# Side-chain replacements in a nanobody against a Bacteroidota phage-related protein

The target is a phage-related protein from Bacteroidota, possibly one domain of it: MDYKFKVEFLEPVIEFLESLDEKSREKILYNIWKSRSVNDNELFKKLDNEIWEFRTLYNKQYFRLFAFWDKSNKQDTIVISTHGIIKKTDKTPKVEIERAESLRIKYFNEKK

The starting nanobody, numbered sequentially along its chain, is: EVQVVESGGGLVQPGGSLRLSCAASGFSFSSPLVTLGWYRQAPGNQHERVAIIFSDGYTYYPDSVKGRFTISRDNAKNTGYLQMNSLKSEDTAVYYCATEVADNWLNPVDYWGQGTQVTVSS

Backbone model:
């Protein structure tokens, strides 16, 4: 199917999703797959620099999966999700953005 | 085995209507991570998506068909539909239904039908 981008998960995302109940995981995945077709800042939003977040509100919990774009492949535009959190405050913690940036740098260094 | 099969194509005059069907087997449209899309391809062109419906009923259409085409599904019949109204000659193409099936957080897998011809001609 013709999506705007593909999504790949780094291991911390898989571990995060496995830690959740089935319904929360299903809602998060539904929103991620929908964001490939629908432009909506409530689904997928730019934070700072190179870091983006997938967004889900379910069962009064705010889920955030951090991500970045990999446009190095001529054939595919890929979004790499680095890790996930359940947000505790109105603001995204700076430490989580810094973690995502560190994982992004590591990802591109290992492609060399 | 997961399968989708289109039907309902044919010859229709400009301004006419046609309803395509997409019969599914090996999975259920009521599943929470199933997406249905309709695509078309005219000779010499790349295929384009003309409608998509998500498991919660959200739909999207490109401007070329918006207001004329309606995607739907009937979970009891495990069948998707594309209602095409006010057809134009530029709607002439092979139409495909495609479904994306995911099992929880597993990578989605695409399944495509064989296509059904729609011809809009005087």
């Amino acid at each position: 199917m013709d999506y705007k981008f593909k999504v790949e998960f780094l291991e911390p995302v898989i571990e995060f999703l496995e830690s959740l109940d089935e319904k929360s995981r299903e809602k998060i995945l539904y929103n991620i797959w929908k964001s490939r077709s629908v432009n909506d800042n409530e689904l997928f939003k730019k934070l700072d620099n190179e870091i983006w977040e997938f967004r889900t509100l379910y069962n009064k919990q705010y889920f955030r999966l951090f991500a970045f774009w990999d446009k190095s492949n001529k054939q595919d535009t890929i979004v790499i999700s680095t890790h996930g959190i359940i947000k505790k405050t109105d603001k995204t913690p700076k430490v989580e953005i810094e973690r995502a940036e560190s994982l992004r740098i590591k990802y591109f260094n290992e492609k060399k | 085995e997961v399968q989708v099969v289109e039907s309902g194509g044919g010859l229709v005059q400009p301004g006419g209507s046609l309803r395509l069907s997409c019969a599914a087997s090996g999975f259920s449209f009521s599943s929470p991570l199933v997406t249905l899309g309709w695509y078309r391809q005219a000779p010499g062109n790349q295929h384009e998506r003309v409608a998509i419906i998500f498991s919660d009923g959200y739909t999207y259409y490109p401007d070329s068909v918006k207001g004329r085409f309606t995607i739907s599904r009937d979970n009891a019949k495990n069948t998707g539909y594309l209602q095409m109204n006010s057809l134009k000659s530029e709607d002439t193409a092979v139409y495909y239904c495609a479904t994306e099936v995911a099992d929880n957080w597993l990578n989605p897998v695409d399944y495509w039908g064989q296509g059904t011809q729609v011809t809009v001609s005087s």

All structures and outcomes here are computational predictions, and none has been checked by experiment.

1. The first mutant changes F to Y at position 54, in the binder's CDR2, and the calculation strongly disfavors it against the starting design, our incumbent. The original phenylalanine packs against target Y30, K34 and V38, whereas the mutant has no reliable predicted pose. Tyrosine adds only a hydroxyl, which suggests that this spot has little tolerance for extra size or polarity.

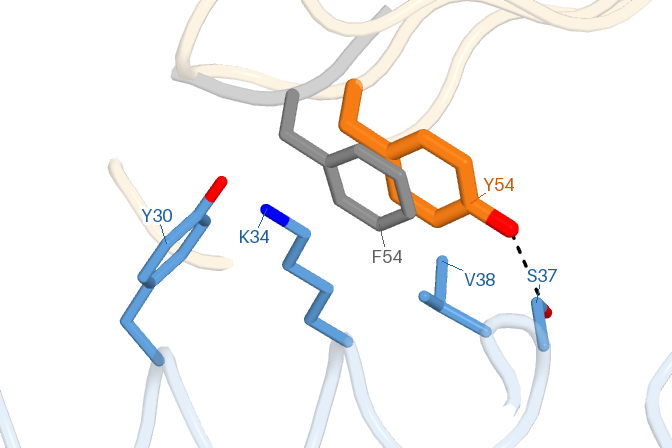
F to Y at position 54, with the old side chain in gray, the new one in orange, and target Y30, K34, S37 and V38 in blue. These views use one predicted model apiece and draw its polar contacts as dashes; the description keeps to bonds found in a majority of the models.

2. Next comes P to Y at position 32, in CDR1, which is also strongly disfavored. The proline rests against target E26, and with tyrosine the binder cannot be placed with confidence. Proline is compact and restricts the backbone, so a large aromatic replacement may alter the loop's shape or crowd the target.

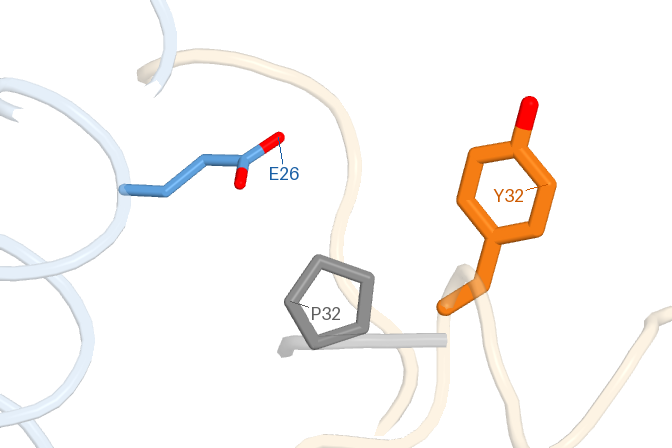
P to Y at position 32, overlaid on the incumbent's pose beside target E26.

3. Changing S to F at position 55, in CDR2, is disfavored by the calculation. The serine only grazes target Y30. A phenylalanine could in principle stack against that ring, but no dependable complex emerges, perhaps because this part of the loop lacks the room.

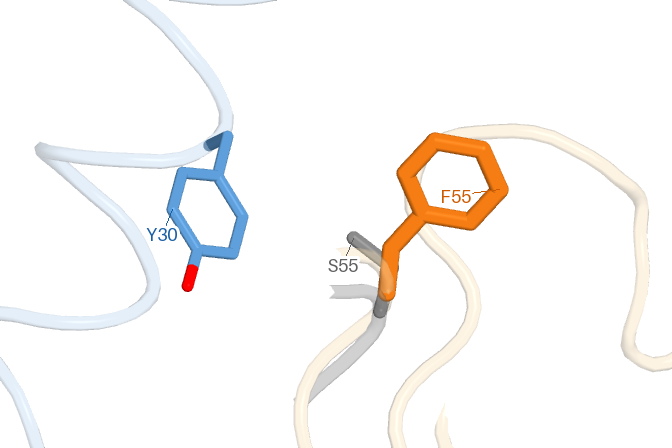
S to F at position 55, shown with target Y30.

4. The replacement of D to M at position 56, in CDR2, is heavily disfavored. The aspartate both lies against target Y30 and forms a hydrogen bond with it, while the mutant's placement is uncertain. Methionine offers nonpolar surface but is a poor hydrogen-bond partner, so the loss of the polar contact is a plausible cause.

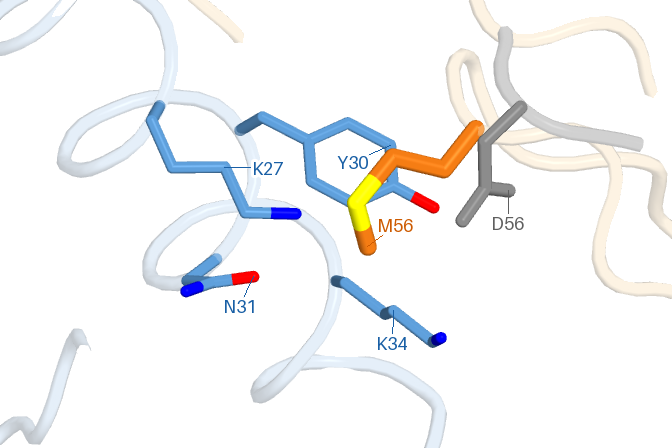
D to M at position 56, superimposed on the incumbent's pose with target K27, Y30, N31 and K34.

5. In CDR3, the mutant with A to W at position 102 is disfavored. The alanine sits just within reach of target W33, and with tryptophan the model settles on no convincing arrangement. A light contact need not mean an empty cavity, and the indole may simply be too large here.

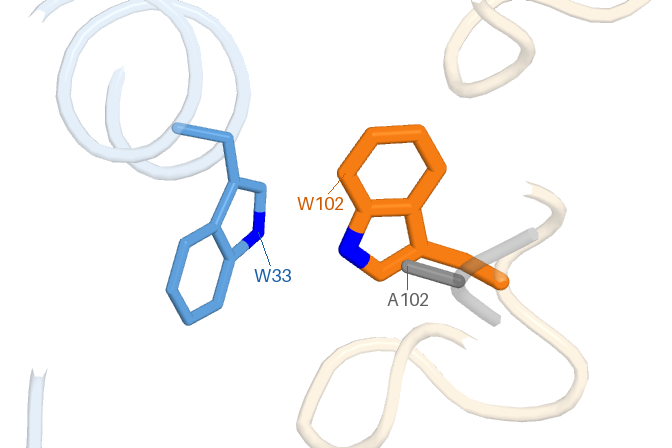
A to W at position 102, next to target W33.

6. This mutant combines D to R at position 56 in CDR2 with N to S at position 104 and L to Q at position 106 in CDR3, and the calculation strongly disfavors it. In the incumbent, D56 hydrogen-bonds to target Y30, N104 brushes target E22, R25, E26 and L29, and L106 lightly touches target W33. The mutant yields no trustworthy pose. Reversing the charge near target K27 and K34 could be costly, as could making position 106 polar, but the effects cannot be separated.

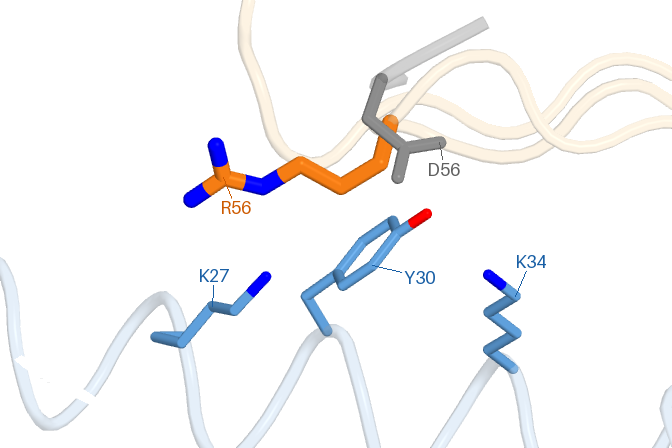
D to R at position 56, laid over the incumbent's pose with target K27, Y30 and K34.

7. Together, F to W at position 54, W to D at position 105 and P to M at position 108 are disfavored by a wide margin. All three original residues provide packing: F54 against target Y30, K34 and V38, and, in CDR3, W105 against target I14, E18 and R25 and P108 against target W33. With both loops altered and no reliable complex to inspect, the loss cannot be assigned to one replacement.

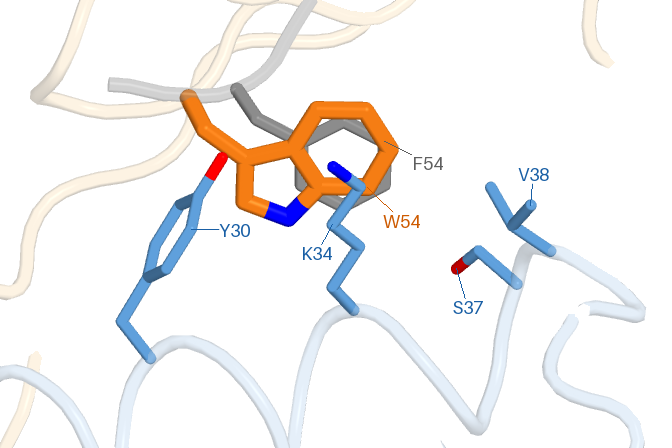
F to W at position 54, among target Y30, K34, S37 and V38.

8. The calculation strongly disfavors F to D at position 54. A short, charged side chain replaces the ring that lies across target Y30, K34 and V38, and the binder's position becomes uncertain. Tyrosine also fares badly here, as does the combination containing tryptophan. The likeliest reading is that this patch suits a nonpolar ring of about phenylalanine's size.

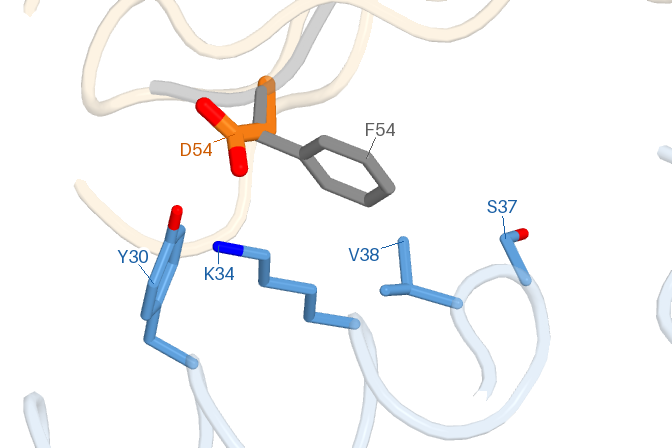
F to D at position 54, overlaid on the incumbent's pose with target Y30, K34, S37 and V38.

9. The mutant with T to I at position 35, in CDR1, is favored and becomes the incumbent. Threonine makes only a glancing contact with target M1, while isoleucine reaches M1, Y3, W33 and R36, all still lightly. Isoleucine keeps threonine's branched shape but is larger and nonpolar, so it may fill this space a little more fully, although such faint contacts explain the gain only in part.

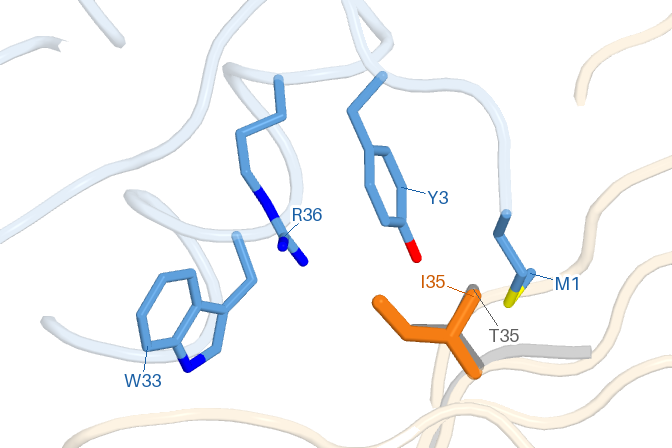
T to I at position 35, with target M1, Y3, W33 and R36.

10. Against this new incumbent, D to G at position 110, in CDR3, is strongly disfavored. The aspartate packs against target M1 and hydrogen-bonds to its backbone, and without it no confident placement is found. Glycine removes the side chain and loosens the loop, either of which could weaken the predicted hold on the start of the target chain.

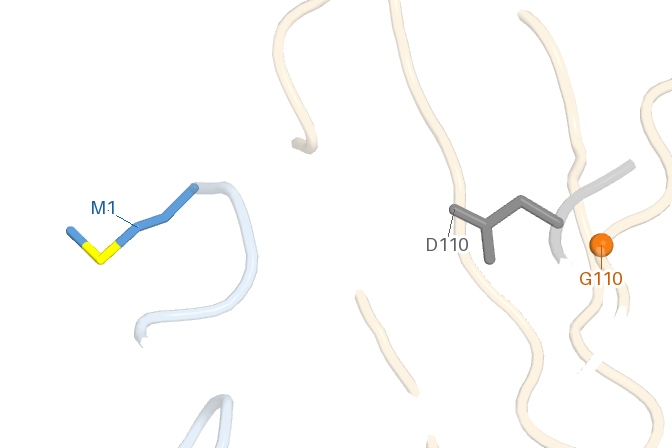
D to G at position 110, beside target M1.

11. The next mutant carries I to M at position 52, D to N at position 56 and P to E at position 108, and it is heavily disfavored. In the incumbent, I52 of CDR2 skims target M1 and S37, D56 hydrogen-bonds to target Y30, and P108 leans on target W33. The mutant has no dependable pose. Removing the charge at 56 or placing one beside the target's tryptophan might be responsible, but neither is tested alone.

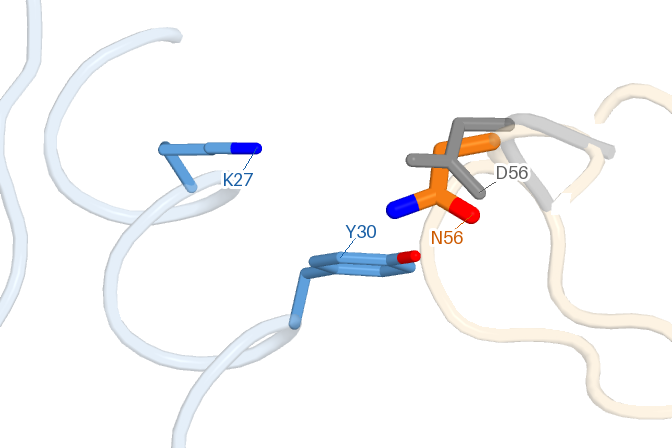
D to N at position 56, superimposed on the incumbent's pose with target K27 and Y30.

12. On its own, P to F at position 108 is disfavored by the calculation. The phenylalanine packs against target R36, giving up the proline's contact with target W33. Binder L33 and I35 now reach W33, but binder P32 loses target E26 and binder L33 loses target L29. Framework R49 shifts its hydrogen bond with target S37 to that residue's backbone. In this background, the larger ring seems to rearrange the interface at a net cost.

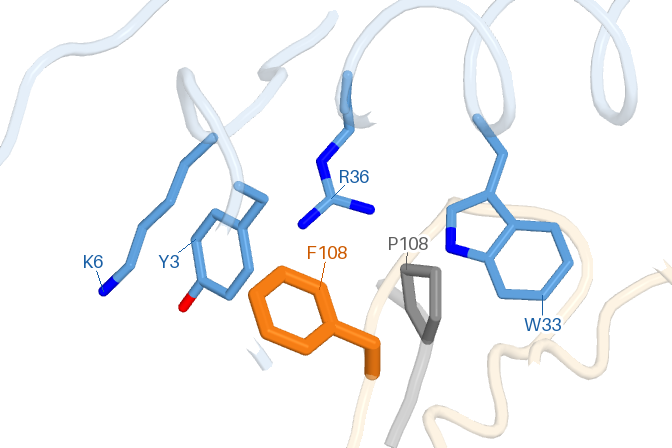
P to F at position 108, with target Y3, K6, W33 and R36.

13. The calculation strongly disfavors D to L at position 56. Leucine resembles aspartate in shape, but its side chain cannot hydrogen-bond to target Y30, and the complex is no longer modelled with confidence. Methionine behaves similarly, as do the combinations containing arginine or asparagine. This pattern suggests that the carboxylate itself matters, near both a tyrosine and lysines of the target.

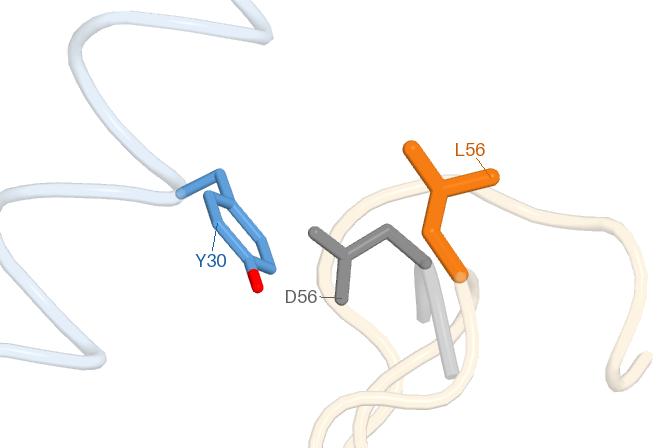
D to L at position 56, laid over the incumbent's pose beside target Y30.

14. Changing Y to E at position 60, in CDR2, is favored, and E60 joins I35 in the incumbent. The tyrosine has no consistent target contact, and the glutamate only brushes target S37 and V38. Elsewhere, binder I52 now packs against target M1, while binder R49 loses its hydrogen bond to target S37. These contacts do not clearly explain the gain, which may reflect a small change in seating or in charge.

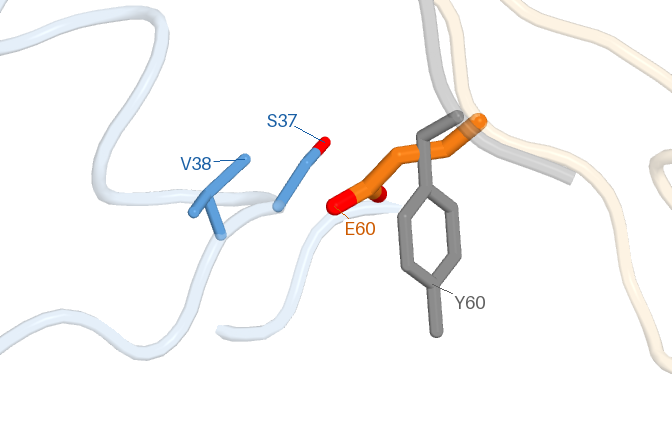
Y to E at position 60, near target S37 and V38.

15. A mutant with I to T at position 35, W to Y at position 105 and P to F at position 108 is favored and takes over as the incumbent, keeping E60. The restored T35 hydrogen-bonds to target W33. Y105 packs only against target I14, where the tryptophan also covers L17, E18, R25 and L29, while F108 keeps the proline's contact with target W33 and adds Y3 and K6. Binder L33 gains packing with W33, binder F54 regains it with target V38, and binder D56 forms a salt bridge to target K34. In exchange, binder R49 loses its bond to the backbone of target D2, and binder E100 loses its bond and packing with Y3. Since F108 alone is disfavored, its value appears to depend on context. Smaller residues at 35 and 105 may give it room, but no single replacement can take the credit.

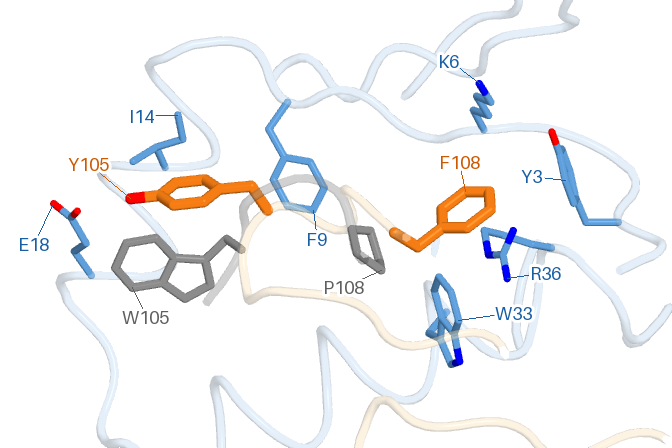
W to Y at position 105 and P to F at position 108, with target Y3, K6, F9, I14, E18, W33 and R36.

16. Combining L to V at position 33, I to V at position 52 and A to Q at position 98, one in each CDR, is strongly disfavored. Binder L33 packs against target L29, Y30 and W33, and binder I52 and A98 both press on target M1. The mutant cannot be reliably placed. The shorter valines may leave gaps and the glutamine may crowd M1, though their separate effects are unknown.

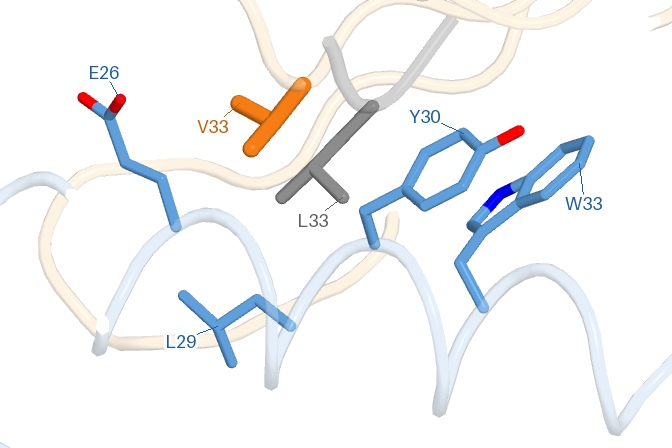
L to V at position 33, with target E26, L29, Y30 and W33.

The best design overall is mutant 15: EVQVVESGGGLVQPGGSLRLSCAASGFSFSSPLVTLGWYRQAPGNQHERVAIIFSDGYTEYPDSVKGRFTISRDNAKNTGYLQMNSLKSEDTAVYYCATEVADNYLNFVDYWGQGTQVTVSS

The calculation strongly favors it over the starting design and models its interface with confidence. It carries Y to E at position 60, W to Y at position 105 and P to F at position 108, with position 35 back at threonine.

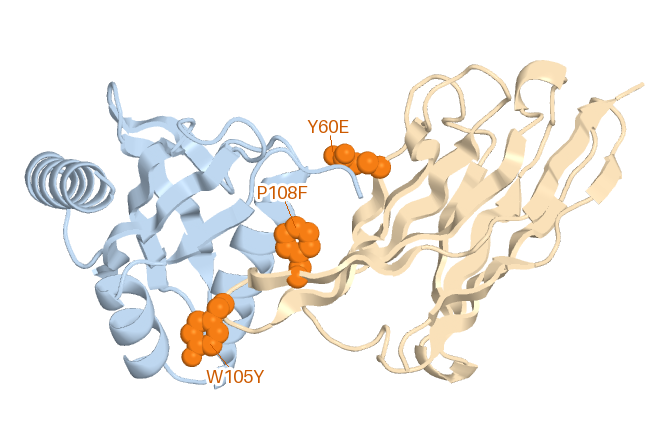
The whole final complex, with the target in pale blue, the binder in pale orange, and the side chains that differ from the start as orange spheres.

What does this target want from a binder? The predictions favor largely nonpolar packing around target W33, supplied by binder L33, F54, A102, L106 and F108, with a hydrogen bond from T35. Binder L106 also reaches target V7, F9, L29 and I32, and binder Y105 covers target I14. At target Y30, K34 and V38, they favor phenylalanine at 54 and aspartate at 56, supported by binder Y58. Target M1 is surrounded by binder Y39, I52, A98, E100 and W112, with an aspartate at 110 bonding to its backbone, while E100 also pairs with target R36. At the edge, glutamate is preferred to tyrosine at 60.

The predictions argue against replacing F54, D56 or D110, and against the large aromatic residues tried at 32, 55 and 102. They favor phenylalanine at 108 only in the design that also has T35, E60 and Y105, so those residues are best kept together.